Side chains at the interface between a minibinder and ribosomal protein bS16

The starting design was a 93-residue minibinder that sat with its strands against bacterial small ribosomal subunit protein bS16, with further contacts from its loops and a helix. All structures and binding outcomes described here were computed, not measured in a laboratory.

Target sequence: MAVVIRLARGGKKKVPFYRIVAADKRFCRDGRFLEVVGTYDPMTEKAVVKKDAAEKWIKTGARVTDTVKKLFTKQGVSLATAAK

Starting design: GEVTEEEFNVTFTFEVDGVTYEATADIEVTRLRMSDEDDEAEEYIYVIYTDFPYSEEAADAVNRGLQPEIERIREEVGDESEDEFGVDIIFNQ

The predicted pose of the binder on its target:
């Protein structure tokens, strides 16, 4: 299972709002995210991150998209993966 | 960050248990761009609203049927990411 931490659309078509999710890279069904680890509002540029949850996934080898990396860095989330 | 949205309406086909279906989908492509003093990052987010109802038997087939359309749209919008795009499919319920 290939896990990615990425942005997912959370609002309606006219209301841009995003969730930060850990998901299977091939996830295609509504409601099948593995875990929601935060939110991002692009209009205010504010993010809220569940740091412990995000770091758990990162330590297990989840890939983090470049945009989420910027958000995590601003929030003090460690991007270090658990090395084998 | 900056948000740019484009919409595409497509018709696609897929097969379940030897039966071919045709359905429509609205594909919303969001390019989210974040920049700061050091660099820029962007992410393409695809949300697909299909009129086909959800079923466990059809979900994988619908996903596969949409792939050619998604690839065409990626090329049209200039999404050069290899493995870094989010695709969320919302079924009719």
């Amino acid at each position: 299972m290939a896990v990615v931490i990425r942005l997912a659309r959370g609002g309606k078509k006219k209301v841009p709002f995003y969730r930060i999710v850990a998901a299977d890279k091939r996830f295609c069904r509504d409601g099948r995210f593995l875990e929601v680890v935060g939110t991002y509002d692009p209009m205010t540029e504010k993010a809220v991150v569940k740091k412990d949850a995000a770091e758990k996934w990162i330590k297990t080898g989840a890939r983090v998209t470049d945009t989420v990396k910027k958000l995590f860095t601003k929030q003090g989330v460690s991007l270090a993966t658990a090395a084998k | 960050g900056e948000v740019t949205e484009e919409e595409f309406n497509v018709t696609f086909t897929f097969e379940v248990d030897g039966v071919t279906y045709e359905a429509t989908a609205d594909i919303e492509v969001t390019r989210l761009r974040m920049s700061d003093e050091d660099d820029e990052a962007e992410e393409y987010i695809y949300v697909i609203y299909t009129d086909f109802p959800y079923s466990e038997e059809a979900a994988d087939a619908v996903n596969r049927g949409l792939q050619p359309e998604i690839e065409r749209i990626r090329e049209e919008v200039g999404d050069e990411s290899e493995d870094e795009f989010g695709v969320d499919i919302i079924f009719n319920q």

On the binder, Leu32, Met34 and Ile45 covered a largely nonpolar patch around target Leu7, Tyr18, Tyr40 and Leu71. Binder Glu43 hydrogen-bonded to target Thr65, Thr67 and the Leu7 backbone, while other acidic side chains formed salt bridges with target Arg6, Arg9, Lys13 and Lys70.

Each mutant was made from, and compared with, the best design so far, called the incumbent. Below, target residues are labelled as such, and all others belong to the binder.

The Glu84Arg mutant was predicted to bind as tightly as the incumbent. Neither side chain made a lasting contact with the target from this loop position, which probably explains why reversing the charge mattered so little. The edit was not kept.

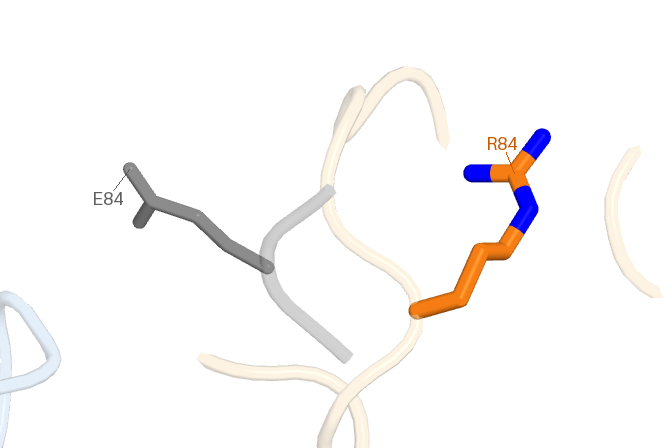
Glu84Arg with the old binder laid onto the new pose, the old side chain gray and the new one orange; target residues, blue in close-ups, are too distant to appear. Only one of the repeated predictions is pictured each time, with dashes for its possible hydrogen bonds; the text follows the consensus of the predictions, so the two can differ.

Glu28Leu/Asp39Ile/Glu43Arg: a worse binder, by prediction. Glu28 and Asp39 had formed salt bridges with target Arg9 and Lys70, respectively, and their nonpolar replacements only grazed those partners. Arg43 kept none of the glutamate's hydrogen bonds. Removing three acids from a face that met a basic surface was plausibly costly, though the cost could not be divided among them.

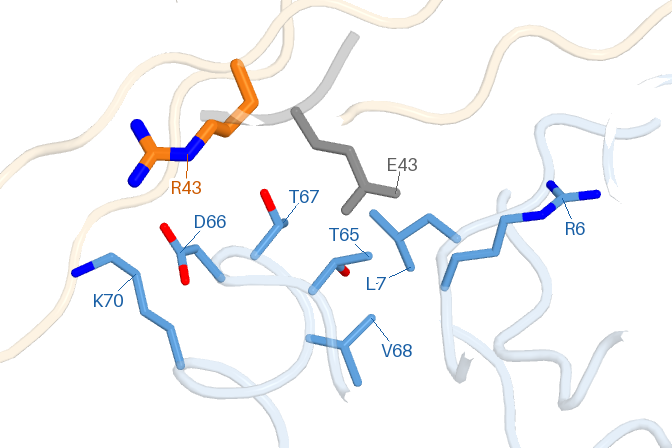
Glu43Arg among target Leu7, Thr65, Asp66 and Thr67.

For Phe85Tyr, the takeaway was that predicted binding improved. The edit added a hydroxyl to an aromatic ring in a loop, but neither ring touched the target steadily, and Ala59 lost its contact with target Arg29. The contacts did not explain the gain. This mutant became the incumbent.

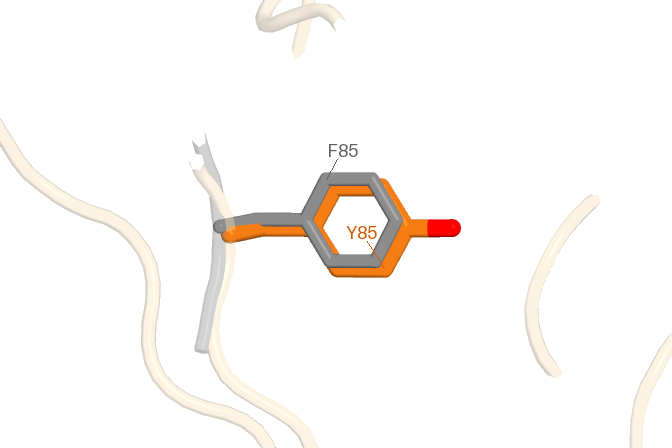
Phe85Tyr, with no target residue near enough to draw.

The modelled complex with Val3Tyr/Glu42Asn/Asn63Tyr held together less tightly than the incumbent's. Position 3 shifted from target Pro42 to Pro16, position 63 shifted from target Phe27 to Cub28, and position 42 lost a faint contact with target Thr67. Although some contacts appeared elsewhere, Asp36 and Asp39 both lost their salt bridges to target Lys70. The bulky tyrosines may have altered how the binder sat.

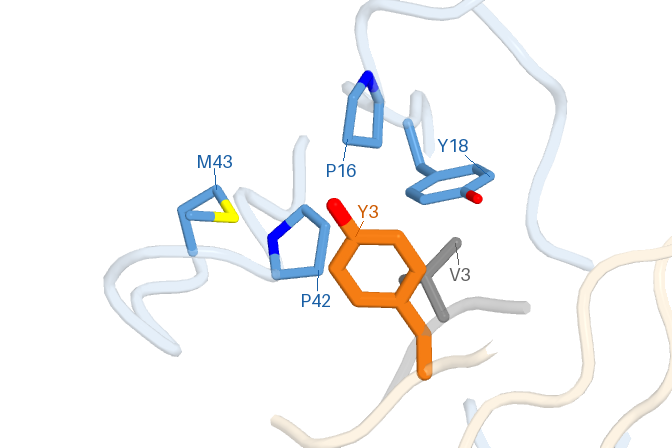
Val3Tyr near target Pro16, Tyr18 and Pro42.

Glu40Asp/Gly86Asp/Ile90His: a weaker binder in the calculation. Asp40 lost a marginal contact with target Lys70, and His90, like the isoleucine, only brushed target Asp30. In the fourth strand, Asp86 rested against target Cys28, whereas the glycine had grazed target Arg6. The damage may have been indirect, since the incumbent's salt bridges from Glu84 to target Arg63 and from Asp88 to target Arg6 both disappeared.

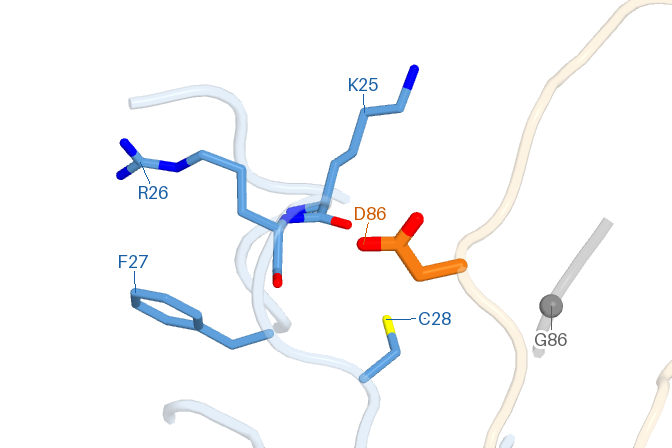
Gly86Asp beside target Arg26, Phe27 and Cys28, with the old binder laid onto the new pose.

With Glu43Ile/Ala59Thr, predicted binding deteriorated sharply, and the binder could not be placed reliably. In the incumbent, Ala59 had only skimmed target Phe27 from the helix, whereas Glu43 had reached from the third strand to target Leu7, Thr65 and Thr67. An isoleucine side chain cannot hydrogen-bond, which made that edit the likelier cause, although it was not tested alone.

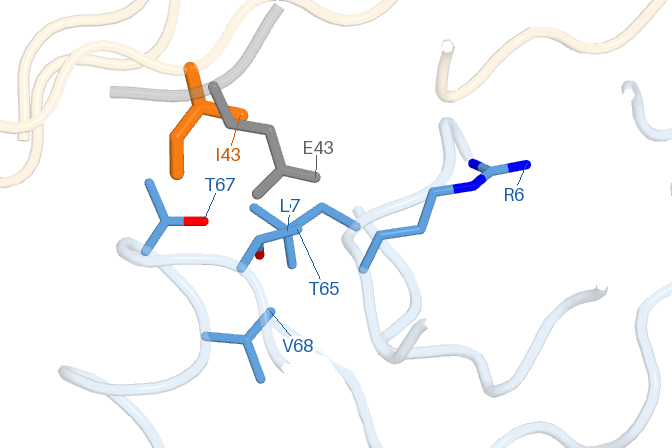
Glu43Ile laid onto the earlier pose, near target Leu7, Thr65 and Thr67.

The Val87Thr mutant was expected to bind less tightly than the incumbent. Val87, in the fourth strand, had leaned on target Phe27 and shared a backbone hydrogen bond with target Cys28. Threonine kept neither interaction, and the backbone bond from Ile89 to target Cys28 also went. Threonine resembles valine in shape but trades a methyl for a hydroxyl, so nonpolar packing may have helped hold the two backbones together.

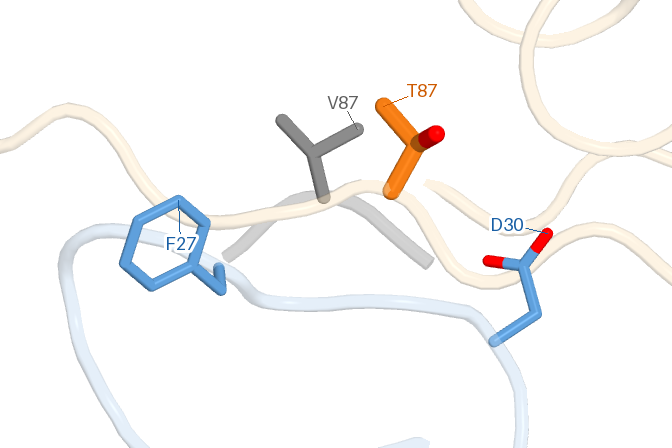
Val87Thr with target Phe27 and Asp30.

Val87Leu: a poorer predicted binder. Leucine made only glancing contacts with target Arg6 and Cys28, giving up the valine's packing and backbone bond. Being nonpolar was therefore not enough. Together with the threonine result, this suggested a need for a side chain both nonpolar and branched at the beta carbon, a compact shape that suits strands.

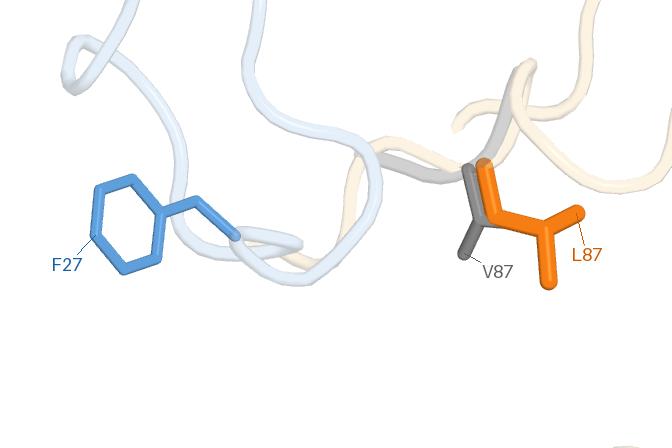
Val87Leu beside target Phe27.

For Glu43Arg alone, computed binding deteriorated greatly, and no dependable pose emerged. A carboxylate can accept hydrogen bonds from threonine hydroxyls and a backbone amide, whereas arginine is longer, positive and a donor, so it probably could not satisfy this site. The contacts did not reveal why the same edit had done less harm alongside Glu28Leu and Asp39Ile.

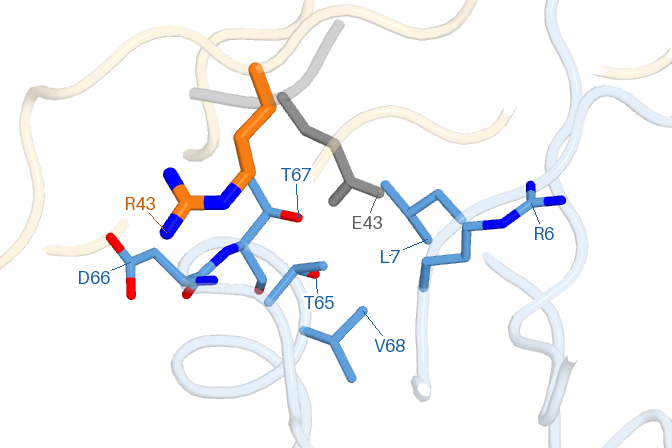
Glu43Arg laid onto the earlier pose, near target Arg6, Leu7, Thr65 and Thr67.

The Met34Phe/Glu40Asp/Ala41Asn mutant was predicted to bind far less tightly than the incumbent, and its placement was uncertain. Flexible Met34 had fitted among target Tyr40, Thr67, Lys70 and Leu71, and small Ala41 had sat against target Asp66, Thr67 and Lys70. Glu40 had been peripheral. A rigid ring and a larger polar group may have crowded this shared surface, but no edit was isolated.

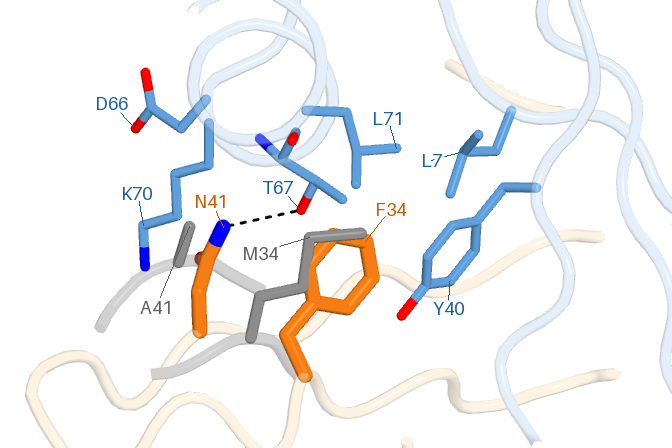
Met34Phe and Ala41Asn with target Tyr40, Asp66, Thr67, Lys70 and Leu71.

Phe91Lys: no real change in predicted binding. This fourth-strand position lost its backbone hydrogen bond to target Asp30, and Tyr54 let go of target Arg29. Meanwhile, Tyr49 and Asp88 gained hydrogen bonds to target Arg9, perhaps offsetting the losses. The incumbent stayed.

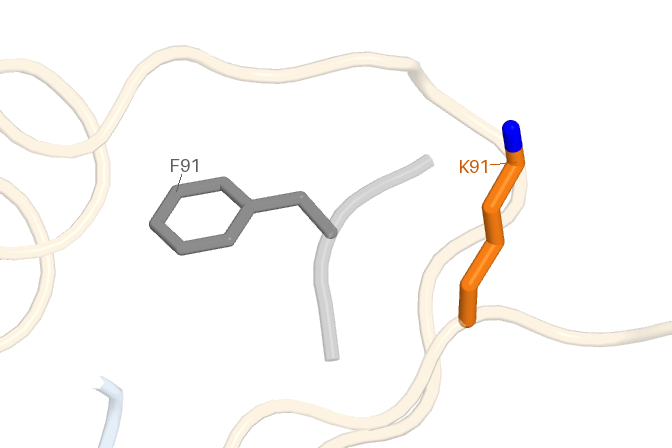
Phe91Lys with the old binder laid onto the new pose and no target residue in range.

With Glu7Asp/Glu42Asp, modelled binding held steady. Both edits shortened a strand side chain while preserving its charge. Position 7 lost a faint contact with target Lys13, and position 42 still grazed target Thr67, so little seemed to depend on their reach. Neither edit was carried forward.

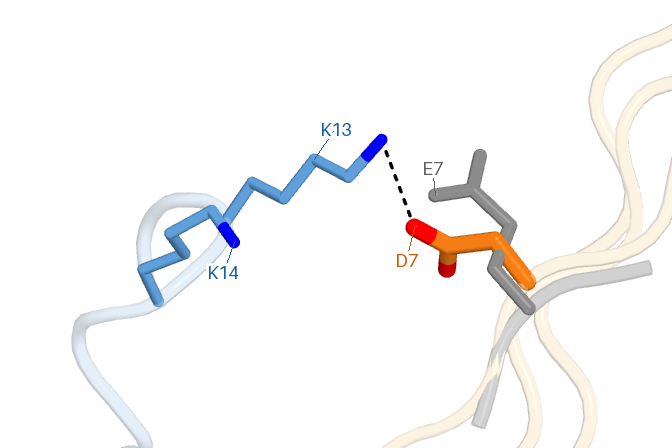
Glu7Asp near target Lys13 and Lys14.

The complex with Glu43Thr/Ile45Phe was computed to be far weaker than the incumbent's, with no trustworthy pose. Threonine can hydrogen-bond, but it is neutral and was probably too short to reach the glutamate's partners. Phenylalanine may also have been too bulky where Ile45 had met target Leu7 and Tyr18. Whatever its share, every mutant lacking Glu43 had fared worse.

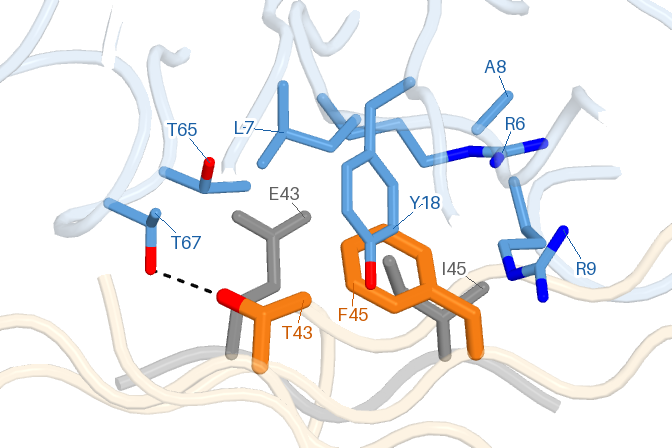
Glu43Thr and Ile45Phe with target Leu7, Tyr18, Thr65 and Thr67.

Met34Pro/Phe91His: a worse binder in the model. Proline retained the contact with target Thr67 but not those with target Tyr40, Lys70 and Leu71, and nearby Asp36 lost its salt bridge. His91 merely brushed target Asp30, without the earlier backbone bond. Since position 91 had tolerated lysine, suspicion fell mainly on proline, which is short and fits strands poorly.

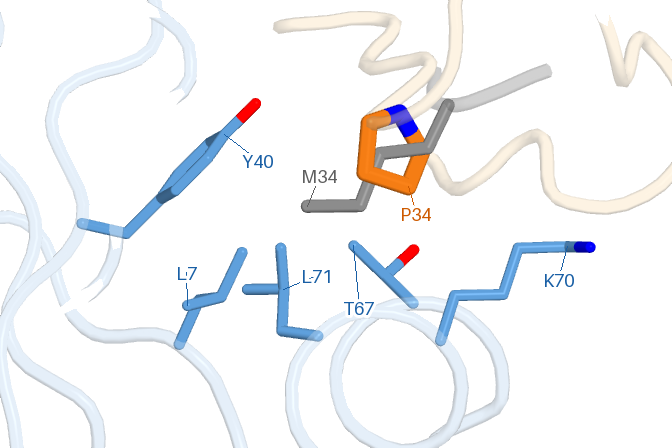
Met34Pro among target Tyr40, Thr67, Lys70 and Leu71.

For Asn63Glu/Gln67Val, the takeaway was that expected binding improved. Both positions lay on the helix. Glu63 kept the asparagine's contact with target Phe27 and added a salt bridge to target Arg29, while Val67 met the same aromatic ring where glutamine had made no steady contact. Target Arg29 also left Tyr54 for Ala59 and Asp60. Acids around the arginine and a nonpolar group beside the ring made a plausible match, though the credit belonged to the pair. This mutant became the incumbent.

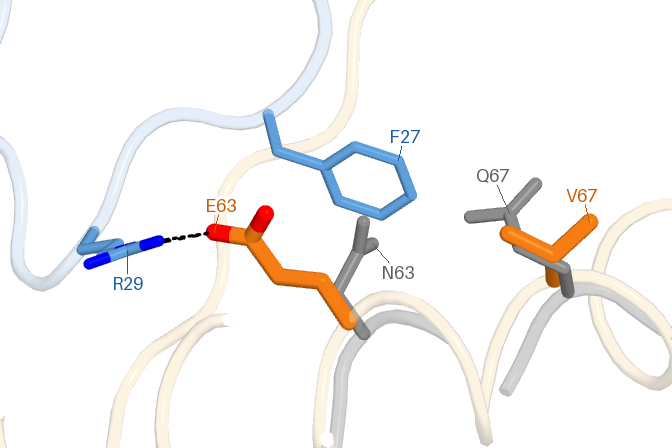
Asn63Glu and Gln67Val with target Phe27 and Arg29.

The Ile45Ala/Val67Ala/Glu84Asp mutant was predicted to bind more tightly than the incumbent, and replaced it. All three side chains shrank. Ala67 still touched target Phe27, and Asp84 preserved both the salt bridge to target Arg63 and the contact with target Thr65. Ala45 gave up close packing against target Leu7, Ala8 and Tyr18. Elsewhere, Val3 reached target Pro16, Thr30 met target Arg9, and Glu5 hydrogen-bonded to the backbone of target Lys14. Less bulk may have let the strands settle differently, but no single edit could be credited.

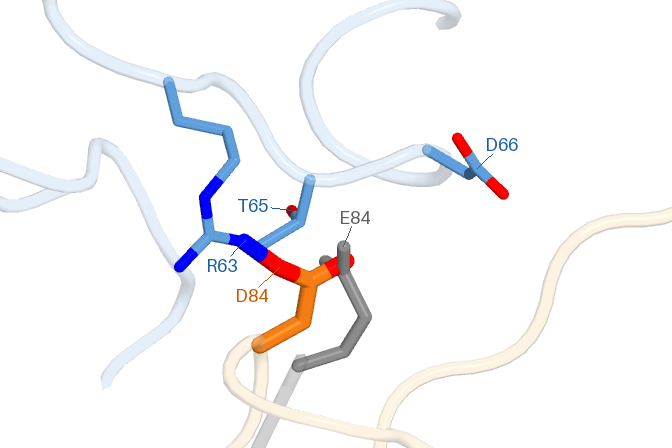
Glu84Asp near target Arg63, Thr65 and Asp66.

Asp88Trp: a much worse binder, by prediction. From the fourth strand, the aspartate had paired with target Arg6 and touched target Phe33. Tryptophan spread over target Arg6, Ala8, Cys28 and Phe33 but could form no salt bridge, and Ile89 and Phe91 lost their packing against target Phe27 and Asp30, respectively. Broader contact apparently could not repay the lost charge pair and the disturbed strand.

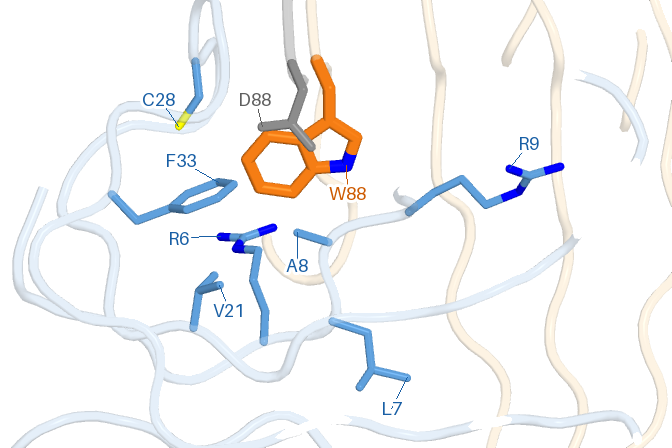
Asp88Trp among target Arg6, Ala8, Cys28 and Phe33.

With Tyr54Leu/Asp83Pro/Val87Pro, computed binding deteriorated severely. Leu54 lost only light contacts, but Pro83 lost a salt bridge to target Arg26 and a backbone hydrogen bond to target Arg63. Pro87 gave up the valine's backbone bonds with target Arg26 and Cys28, along with its hold on target Phe27. Proline has no amide hydrogen to donate, so broken strand pairing was a likely contributor. New contacts around target Arg9 and Lys14 did not compensate.

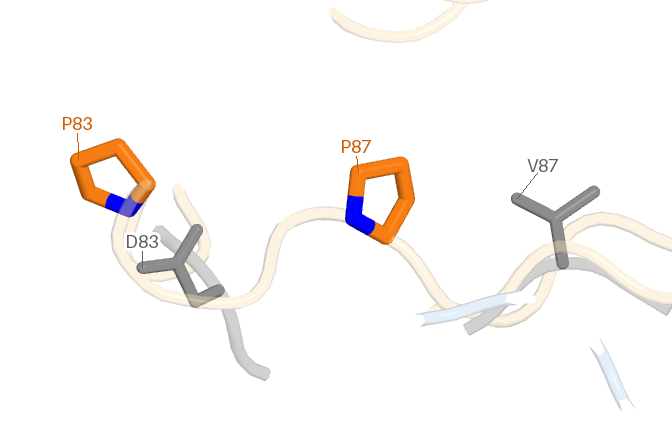
Val87Pro and Asp83Pro with the old binder laid onto the new pose and no target residue in range.

The best design overall was thus the Ile45Ala/Val67Ala/Glu84Asp mutant. Relative to the start it carried Ile45Ala/Asn63Glu/Gln67Ala/Glu84Asp/Phe85Tyr, and it was predicted to bind far better, with a confidently modelled interface.

Final design: GEVTEEEFNVTFTFEVDGVTYEATADIEVTRLRMSDEDDEAEEYAYVIYTDFPYSEEAADAVERGLAPEIERIREEVGDESEDDYGVDIIFNQ

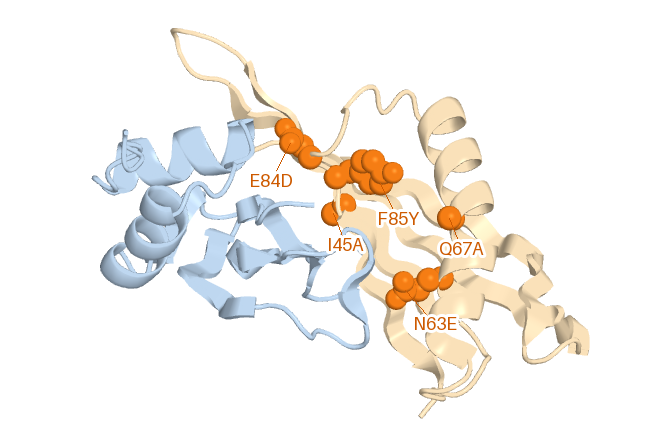
The whole final complex, with the target pale blue, the binder pale orange and the side chains that differ from the start as orange spheres.

Against this target, the predictions favored an acidic binder with closely fitted nonpolar contacts. The clearest preferences were glutamate at 43 for target Thr65, Thr67 and the Leu7 backbone, aspartate at 88 for target Arg6, and valine at 87, where the fourth strand paired with target Arg26, Cys28 and Asp30. Combined edits also supported flexible methionine at 34, alanine at 41 and 45, glutamate at 63 for target Arg29, a small nonpolar residue at 67 for target Phe27, and loop acids facing target Arg26, Arg63 and Lys70. Tyrosine was preferred at 85, for unclear reasons. The predictions argued against removing the well-paired acids, forcing bulky rings into snug sites, or putting proline in the strands that met the target.